Engineer: The target is antibiotic biosynthesis monooxygenase from a Dehalococcoidia bacterium: MIVLIANLKVTEGKGNDVIEAFKEVVPKIRQDPGTVAYNILQAADDPDKITVYEKYENLEALQYHGQTEHFREFGRSTRDLFAGRAEITRYEEVV

The starting nanobody, numbered sequentially along its chain, is: DVQLQESGGGSVQAGGSLTLSCTASGLNAILTHIGWYRQAPGKERELIATIMPFGLPAYKDSVQGRFIITRDNTGDNTKSTVTLQMNRLKPEDTAVYYCNTLDIDKRKETWGQGTRVTVSS

Modelled complex:
């Protein structure tokens, strides 16, 4: 299992635009082979503070996810919504 | 160890374009940020464009809309070529440009040697 938590660096004031873009793509992402979970979290007190919880069976599933047409289209539609590197940490699921 | 090879720098008139290339090997591209920093004379090094592990780009505000970063992975993601297309260049884009990788699993950065870009007015 590959578990990732990504804290996104959203361009100031664009958090709700990011969320709308995710609402369009997440149902498709959840159908990708080997994608176990894909959840988008927005902080209650900061619309620009967005976290993604992702779980994949293996690295091949993560690679598939990044290569789908729907995720590539998401990347094109959101190209101006991110201002820096996401903070991404890999976790082991212990319980 | 990650190995980086940069190319594509040079001199151009304002309004012109340049393309930088960085080939990275000895990495796992799907767990690695790969991007470009720049350092202008007398300034601190700054991140200007990156491709995140899952393929999403991010840009510093001053280059959004003018610069385009793309990535091509090969060798079962052990090798990655990242291209920075720089359009409508301005004199303030003059800097040394550095390819940088950040492995999210090992939390290790690797830096290229840098390539100079000079934009004349």
């Amino acid at each position: 299992m590959i578990v990732l938590i990504a804290n996104l660096k959203v361009t100031e004031g664009k958090g709700n635009d990011v969320i709308e873009a995710f609402k369009e793509v997440v149902p498709k992402i959840r159908q990708d082979p080997g994608t176990v979970a894909y959840n988008i979290l927005q902080a209650a007190d900061d619309p620009d503070k967005i976290t993604v919880y992702e779980k994949y069976e293996n690295l091949e599933a993560l690679q598939y996810h990044g290569q789908t047409e729907h995720f590539r289209e998401f990347g094109r539609s959101t190209r101006d919504l991110f201002a820096g590197r996401a903070e991404i940490t890999r976790y082991e699921e212990v319980v | 160890d990650v190995q980086l090879q940069e190319s594509g720098g040079g001199s151009v008139q304002a309004g012109g374009s340049l393309t930088l290339s960085c080939t990275a090997s000895g990495l796992n591209a799907i767990l690695t940020h790969i991007g470009w920093y720049r350092q202008a004379p007398g300034k601190e090094r700054e991140l200007i464009a990156t491709i995140m592990p899952f393929g999403l780009p991010a840009y510093k505000d001053s280059v959004q809309g003018r610069f385009i970063i793309t990535r091509d992975n090969t060798g079962d993601n052990t090798k990655s070529t990242v291209t920075l297309q720089m359009n409508r260049l301005k004199p303030e884009d003059t800097a040394v440009y550095y390819c940088n990788t950040l492995d999210i699993d090992k939390r290790k950065e690797t830096w290229g040697q840098g390539t100079r870009v000079t934009v004349s007015s």

Analyst: All structures and binding outcomes here are computed rather than measured.

Engineer: Does H33D+F54S make this binder stickier to the target?

Analyst: Yes, it is predicted to be stickier, and becomes the working design. In CDR1, Asp33 trades histidine's hydrogen bond to the target's Ala86 backbone for a salt bridge with positively charged Arg85. In CDR2, Ser54 still touches target Phe71 but leaves Ile88, which binder Met52 now meets. Either substitution could be responsible.

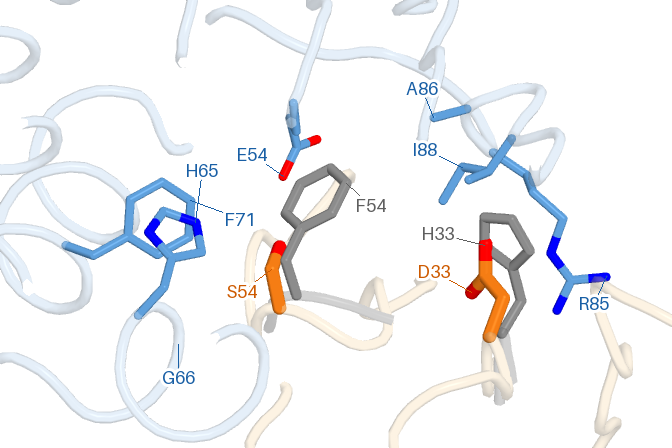
H33D+F54S near target Arg85, Phe71 and Ile88, with old side chains gray, new ones orange and target residues blue. Here and below, any dashes link polar atoms that lie close in one sampled model; the discussion ignores those that don't recur across predictions.

Engineer: Would the I30T+D33S candidate bind less well than the working design?

Analyst: Yes, far less well, and the prediction finds no reliable binding arrangement. Ile30 lay against target Leu59 and Gln63, while Asp33 paired with target Arg85. Losing hydrophobic surface, negative charge or both could explain it.

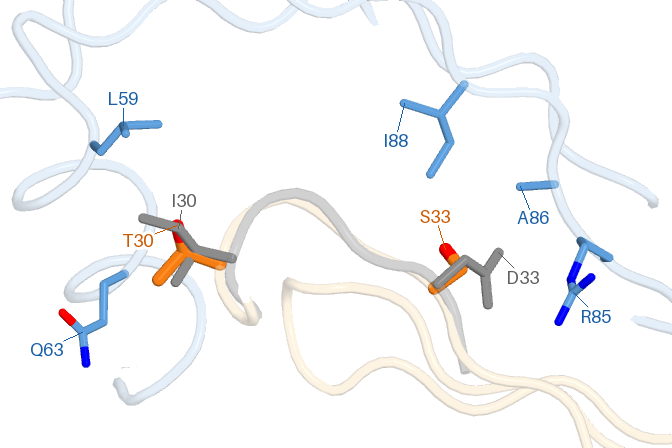
I30T+D33S laid onto the earlier pose, near target Leu59, Gln63 and Arg85.

Engineer: How does I34G change affinity?

Analyst: It probably raises it, according to the prediction, so Gly34 is carried forward. Ile34 only grazed target Arg85, whereas the glycine backbone hydrogen-bonds to it. Removing the branched side chain may let this stretch settle differently.

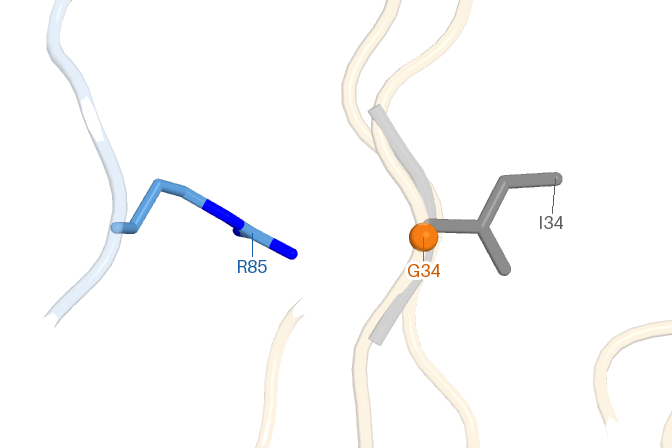
I34G beside target Arg85.

Engineer: Tell me if T50E+D105E compromises binding.

Analyst: Yes, predicted binding is badly compromised. Glu50 stays against target Arg85 and adds a hydrogen bond to the Ala86 backbone, and Glu105 preserves the salt bridge with target Arg90. However, binder Ala58 leaves target Gly84, and binder Tyr59 loses its backbone bond with target Phe82. The longer side chains may displace that part of CDR2.

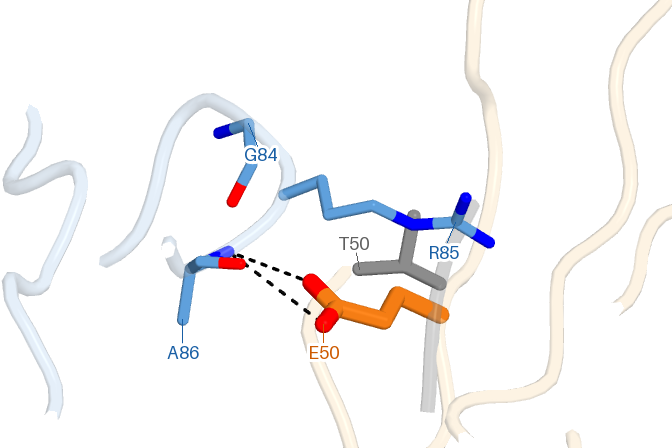
T50E near target Gly84, Arg85 and Ala86.

Engineer: In your opinion, does D33G+N100M push affinity up or down?

Analyst: Sharply down in the prediction, with no trustworthy placement of the binder. Asp33 formed a salt bridge with target Arg85, and CDR3's Asn100 hydrogen-bonded to it. Glycine and methionine offer no comparable polar side chains, which plausibly leaves the arginine short of partners.

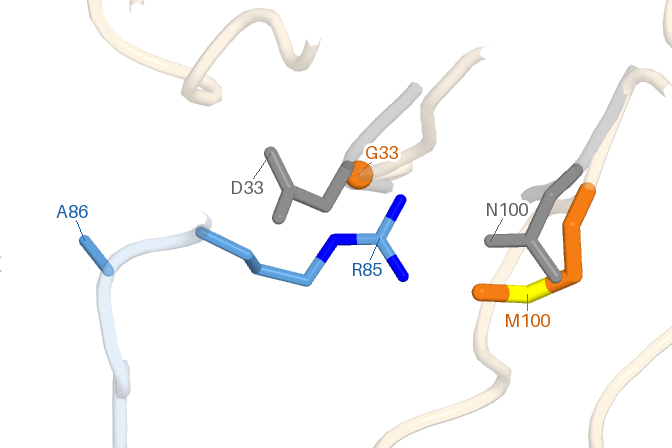
D33G+N100M laid onto the earlier pose, near target Arg85 and Ala86.

Engineer: Will the target be bound less tightly after T101Q?

Analyst: No, about equally tightly, as modelled. Neither residue makes a lasting target contact from this CDR3 position. Binder Met52 picks up target Leu8 without evident benefit, and Thr101 stays.

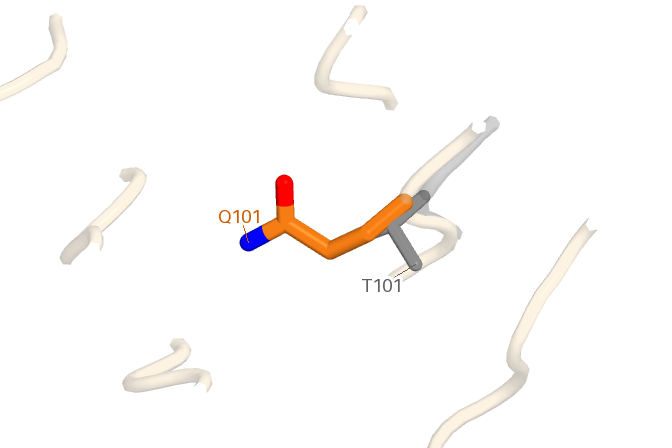
T101Q, with no target residue close enough to draw.

Engineer: Does S54F make the binder stickier?

Analyst: No, it is predicted to be far less sticky, although phenylalanine keeps target Phe71 and adds His65. Those contacts don't explain the drop. This reversal does isolate position 54, suggesting serine contributed to the first candidate's gain.

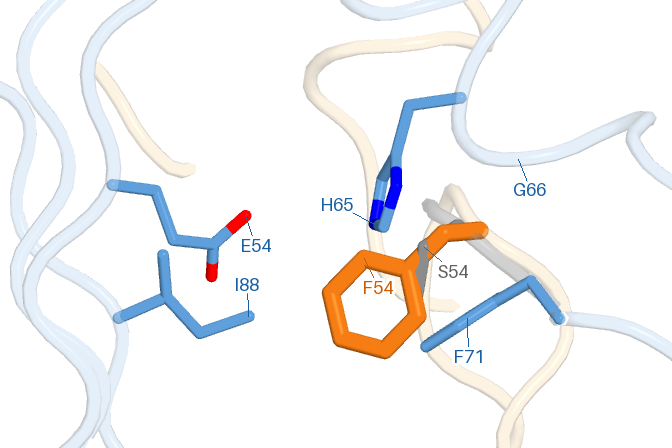
S54F near target His65 and Phe71.

Engineer: Would L56G+P57V bind less well than the working design?

Analyst: Yes, much weaker binding is expected, and no dependable complex emerges. In CDR2, Leu56 nestled among target Phe71, Phe74 and Phe82, and Pro57 rested on target Gly75. Glycine removes the hydrophobic side chain from that aromatic patch, and replacing proline may loosen the loop. Their effects can't be separated.

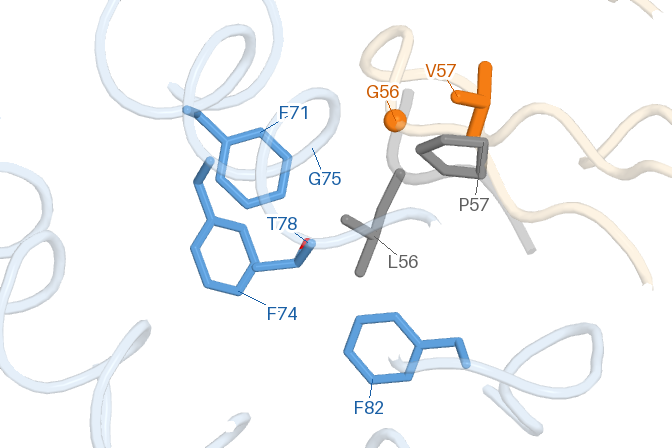
L56G+P57V near target Phe71, Phe74, Gly75 and Phe82.

Engineer: How does L31Q change affinity?

Analyst: It lowers predicted affinity greatly. In CDR1, Leu31 touched target Leu59. Glutamine meets target Arg90 instead, and binder Ile30 loses target Gln63. A polar amide seems a poor replacement in a contact between two leucines.

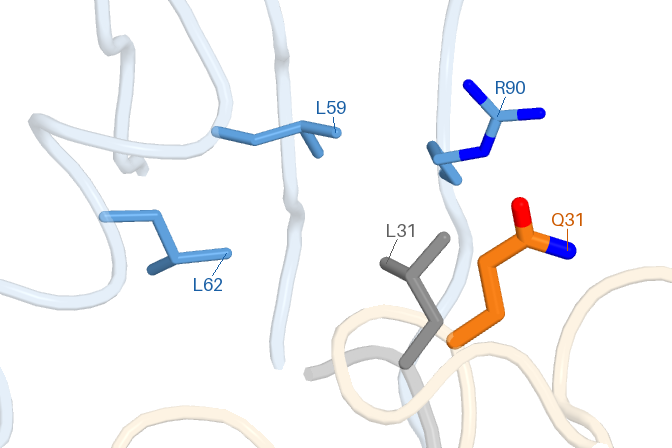
L31Q near target Leu59, Leu62 and Arg90.

Engineer: Tell me if S54W compromises binding.

Analyst: Yes, modelled binding is compromised. Serine touched only target Phe71, while tryptophan also reaches Leu4, Leu62, His65, Gly66 and Ile88. Yet binder Leu56 loses target Phe71, and binder Asp33 no longer packs against target Arg85. The ring may disturb existing contacts, though size alone can't be the explanation, since the smaller phenylalanine fares worse.

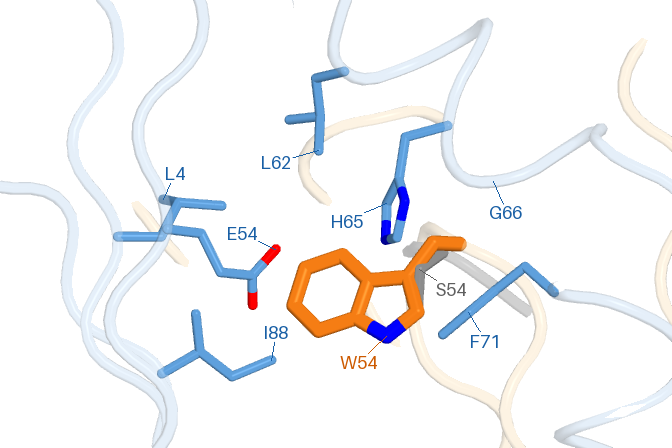
S54W among target Leu4, Leu62, His65, Phe71 and Ile88.

Engineer: Which way do you think Y59H pushes affinity?

Analyst: Up, by the prediction, and His59 joins the working design. Like tyrosine, this CDR2 histidine lies against target Arg79 and bonds backbone to backbone with Phe82, but it adds a hydrogen bond to Arg79's backbone. Binder Pro57 also reaches that arginine, while framework Tyr37 and Gln64 gain hydrogen bonds to target Arg85 and Thr11, respectively. The smaller polar ring may seat the region better.

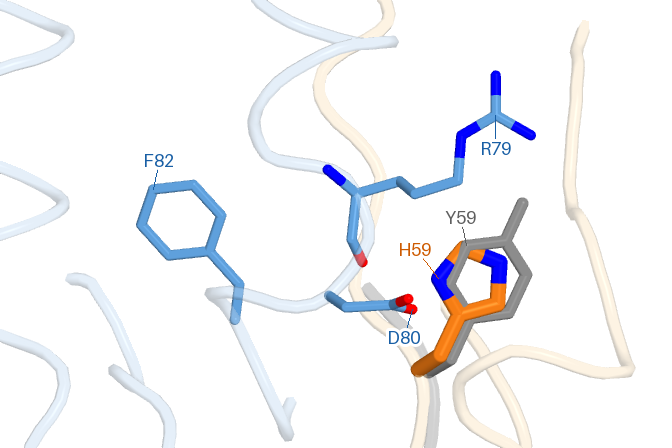
Y59H near target Arg79, Asp80 and Phe82.

Engineer: Will the target be bound less tightly after H59M?

Analyst: Yes, far less tightly, as computed. Methionine keeps the backbone bond with target Phe82 but loses both Arg79 contacts, and binder Gly34 loses its bond to target Arg85. A flexible, nonpolar chain apparently can't stand in for the ring.

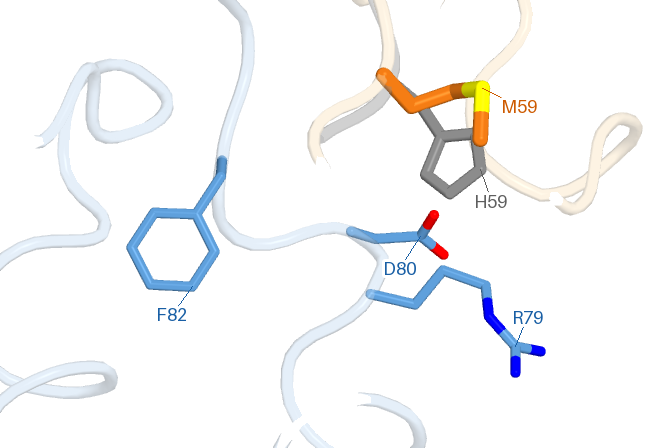
H59M near target Arg79, Asp80 and Phe82.

Engineer: Does H59D make the binder stickier?

Analyst: No, much less sticky in the prediction. Aspartate forms a salt bridge with target Arg79 but gives up histidine's packing and its bonds to the Arg79 and Phe82 backbones. Binder Gly34 and Gln64 lose hydrogen bonds too. One charge pair seems not to repay those losses.

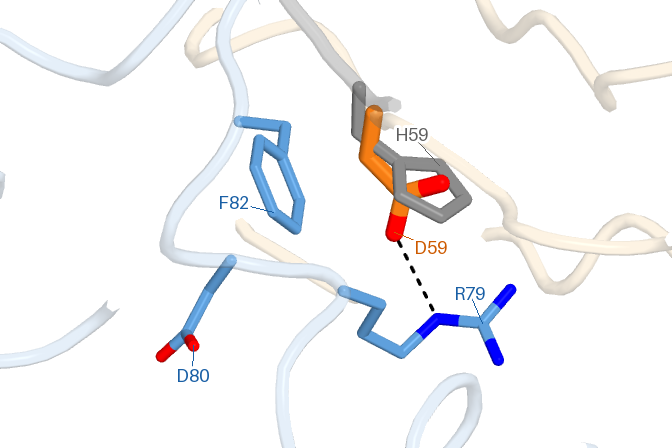
H59D near target Arg79, Asp80 and Phe82.

Engineer: Would G34E bind less well than the working design?

Analyst: No, it is expected to bind about as well, and Gly34 stays. Glutamate only brushes target Arg85, without glycine's backbone bond. Binder His59 and Gly65 each lose a contact, while Met52 and Pro53 gain packing. Either these changes offset each other, or the earlier gain owed more to removing isoleucine than to that bond.

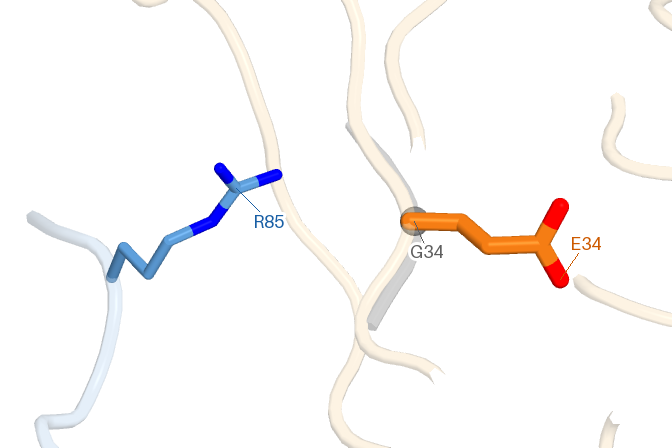
G34E beside target Arg85.

Engineer: How does I30R+H59Y change affinity?

Analyst: It probably lowers it, going by the prediction. Arg30 keeps target Leu59 and hydrogen-bonds to Gln63, but loses isoleucine's contact with Leu62. Binder Tyr59 still touches target Arg79, without histidine's hydrogen bonds. Tyrosine is already the less favored residue there, so Arg30's own effect is unclear.

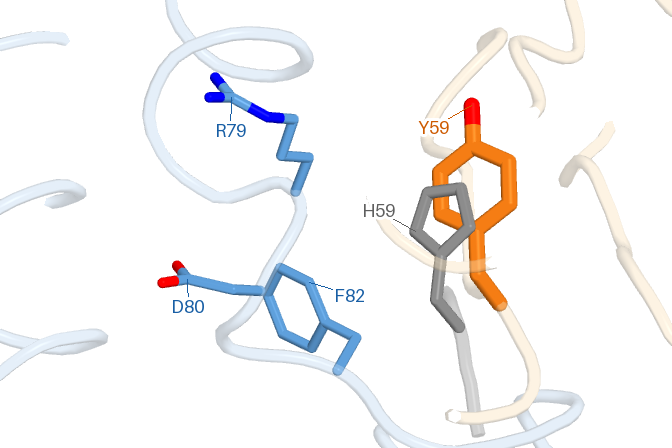
H59Y near target Arg79, Asp80 and Phe82.

Engineer: Tell me if R107G compromises binding.

Analyst: No, predicted binding is intact. CDR3's Arg107 hydrogen-bonded to target Thr89, and glycine makes no persistent contact, so that bond looks dispensable. The working design keeps Arg107.

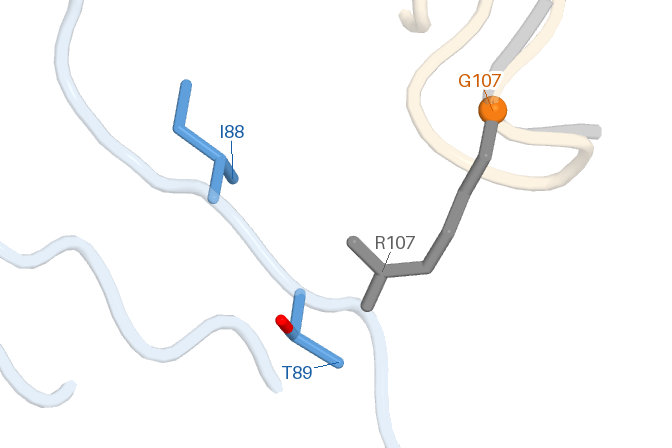
R107G near target Ile88 and Thr89.

Engineer: Which design is best overall?

Analyst: The one carrying H33D+I34G+F54S+Y59H, predicted to bind far better than the start, with a confidently modelled interface: DVQLQESGGGSVQAGGSLTLSCTASGLNAILTDGGWYRQAPGKERELIATIMPSGLPAHKDSVQGRFIITRDNTGDNTKSTVTLQMNRLKPEDTAVYYCNTLDIDKRKETWGQGTRVTVSS

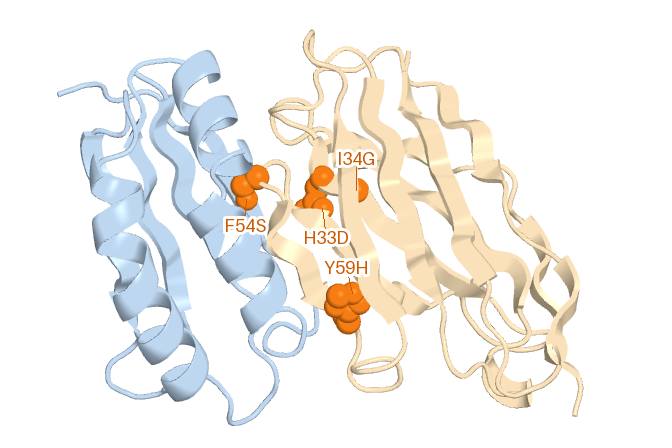
The final complex, target pale blue and binder pale orange, with side chains that differ from the start as orange spheres.

Engineer: What does this target want from a binder?

Analyst: The predictions favor acidic and polar partners around target Arg85: salt bridges from binder Asp33 and Glu109, and hydrogen bonds from Tyr37 and Asn100. They favor hydrophobic side chains against the target's helices, with binder Ile30 and Leu31 on target Leu59, and binder Leu56 in the phenylalanine patch. Of these, only Leu31 is tested alone.

They also favor a small serine at binder position 54, and histidine at 59, where it both packs against target Arg79 and bonds to its backbone. Binder position 34 accepts glycine or glutamate, and 101 and 107 tolerate the substitutions tried.

They disfavor phenylalanine or tryptophan at binder position 54, glutamine at 31, methionine or aspartate at 59, and glutamates at 50 and 105 together. Above all, they favor keeping Arg85's charged partners and the seating of CDR2, since a new contact often comes at the cost of existing ones.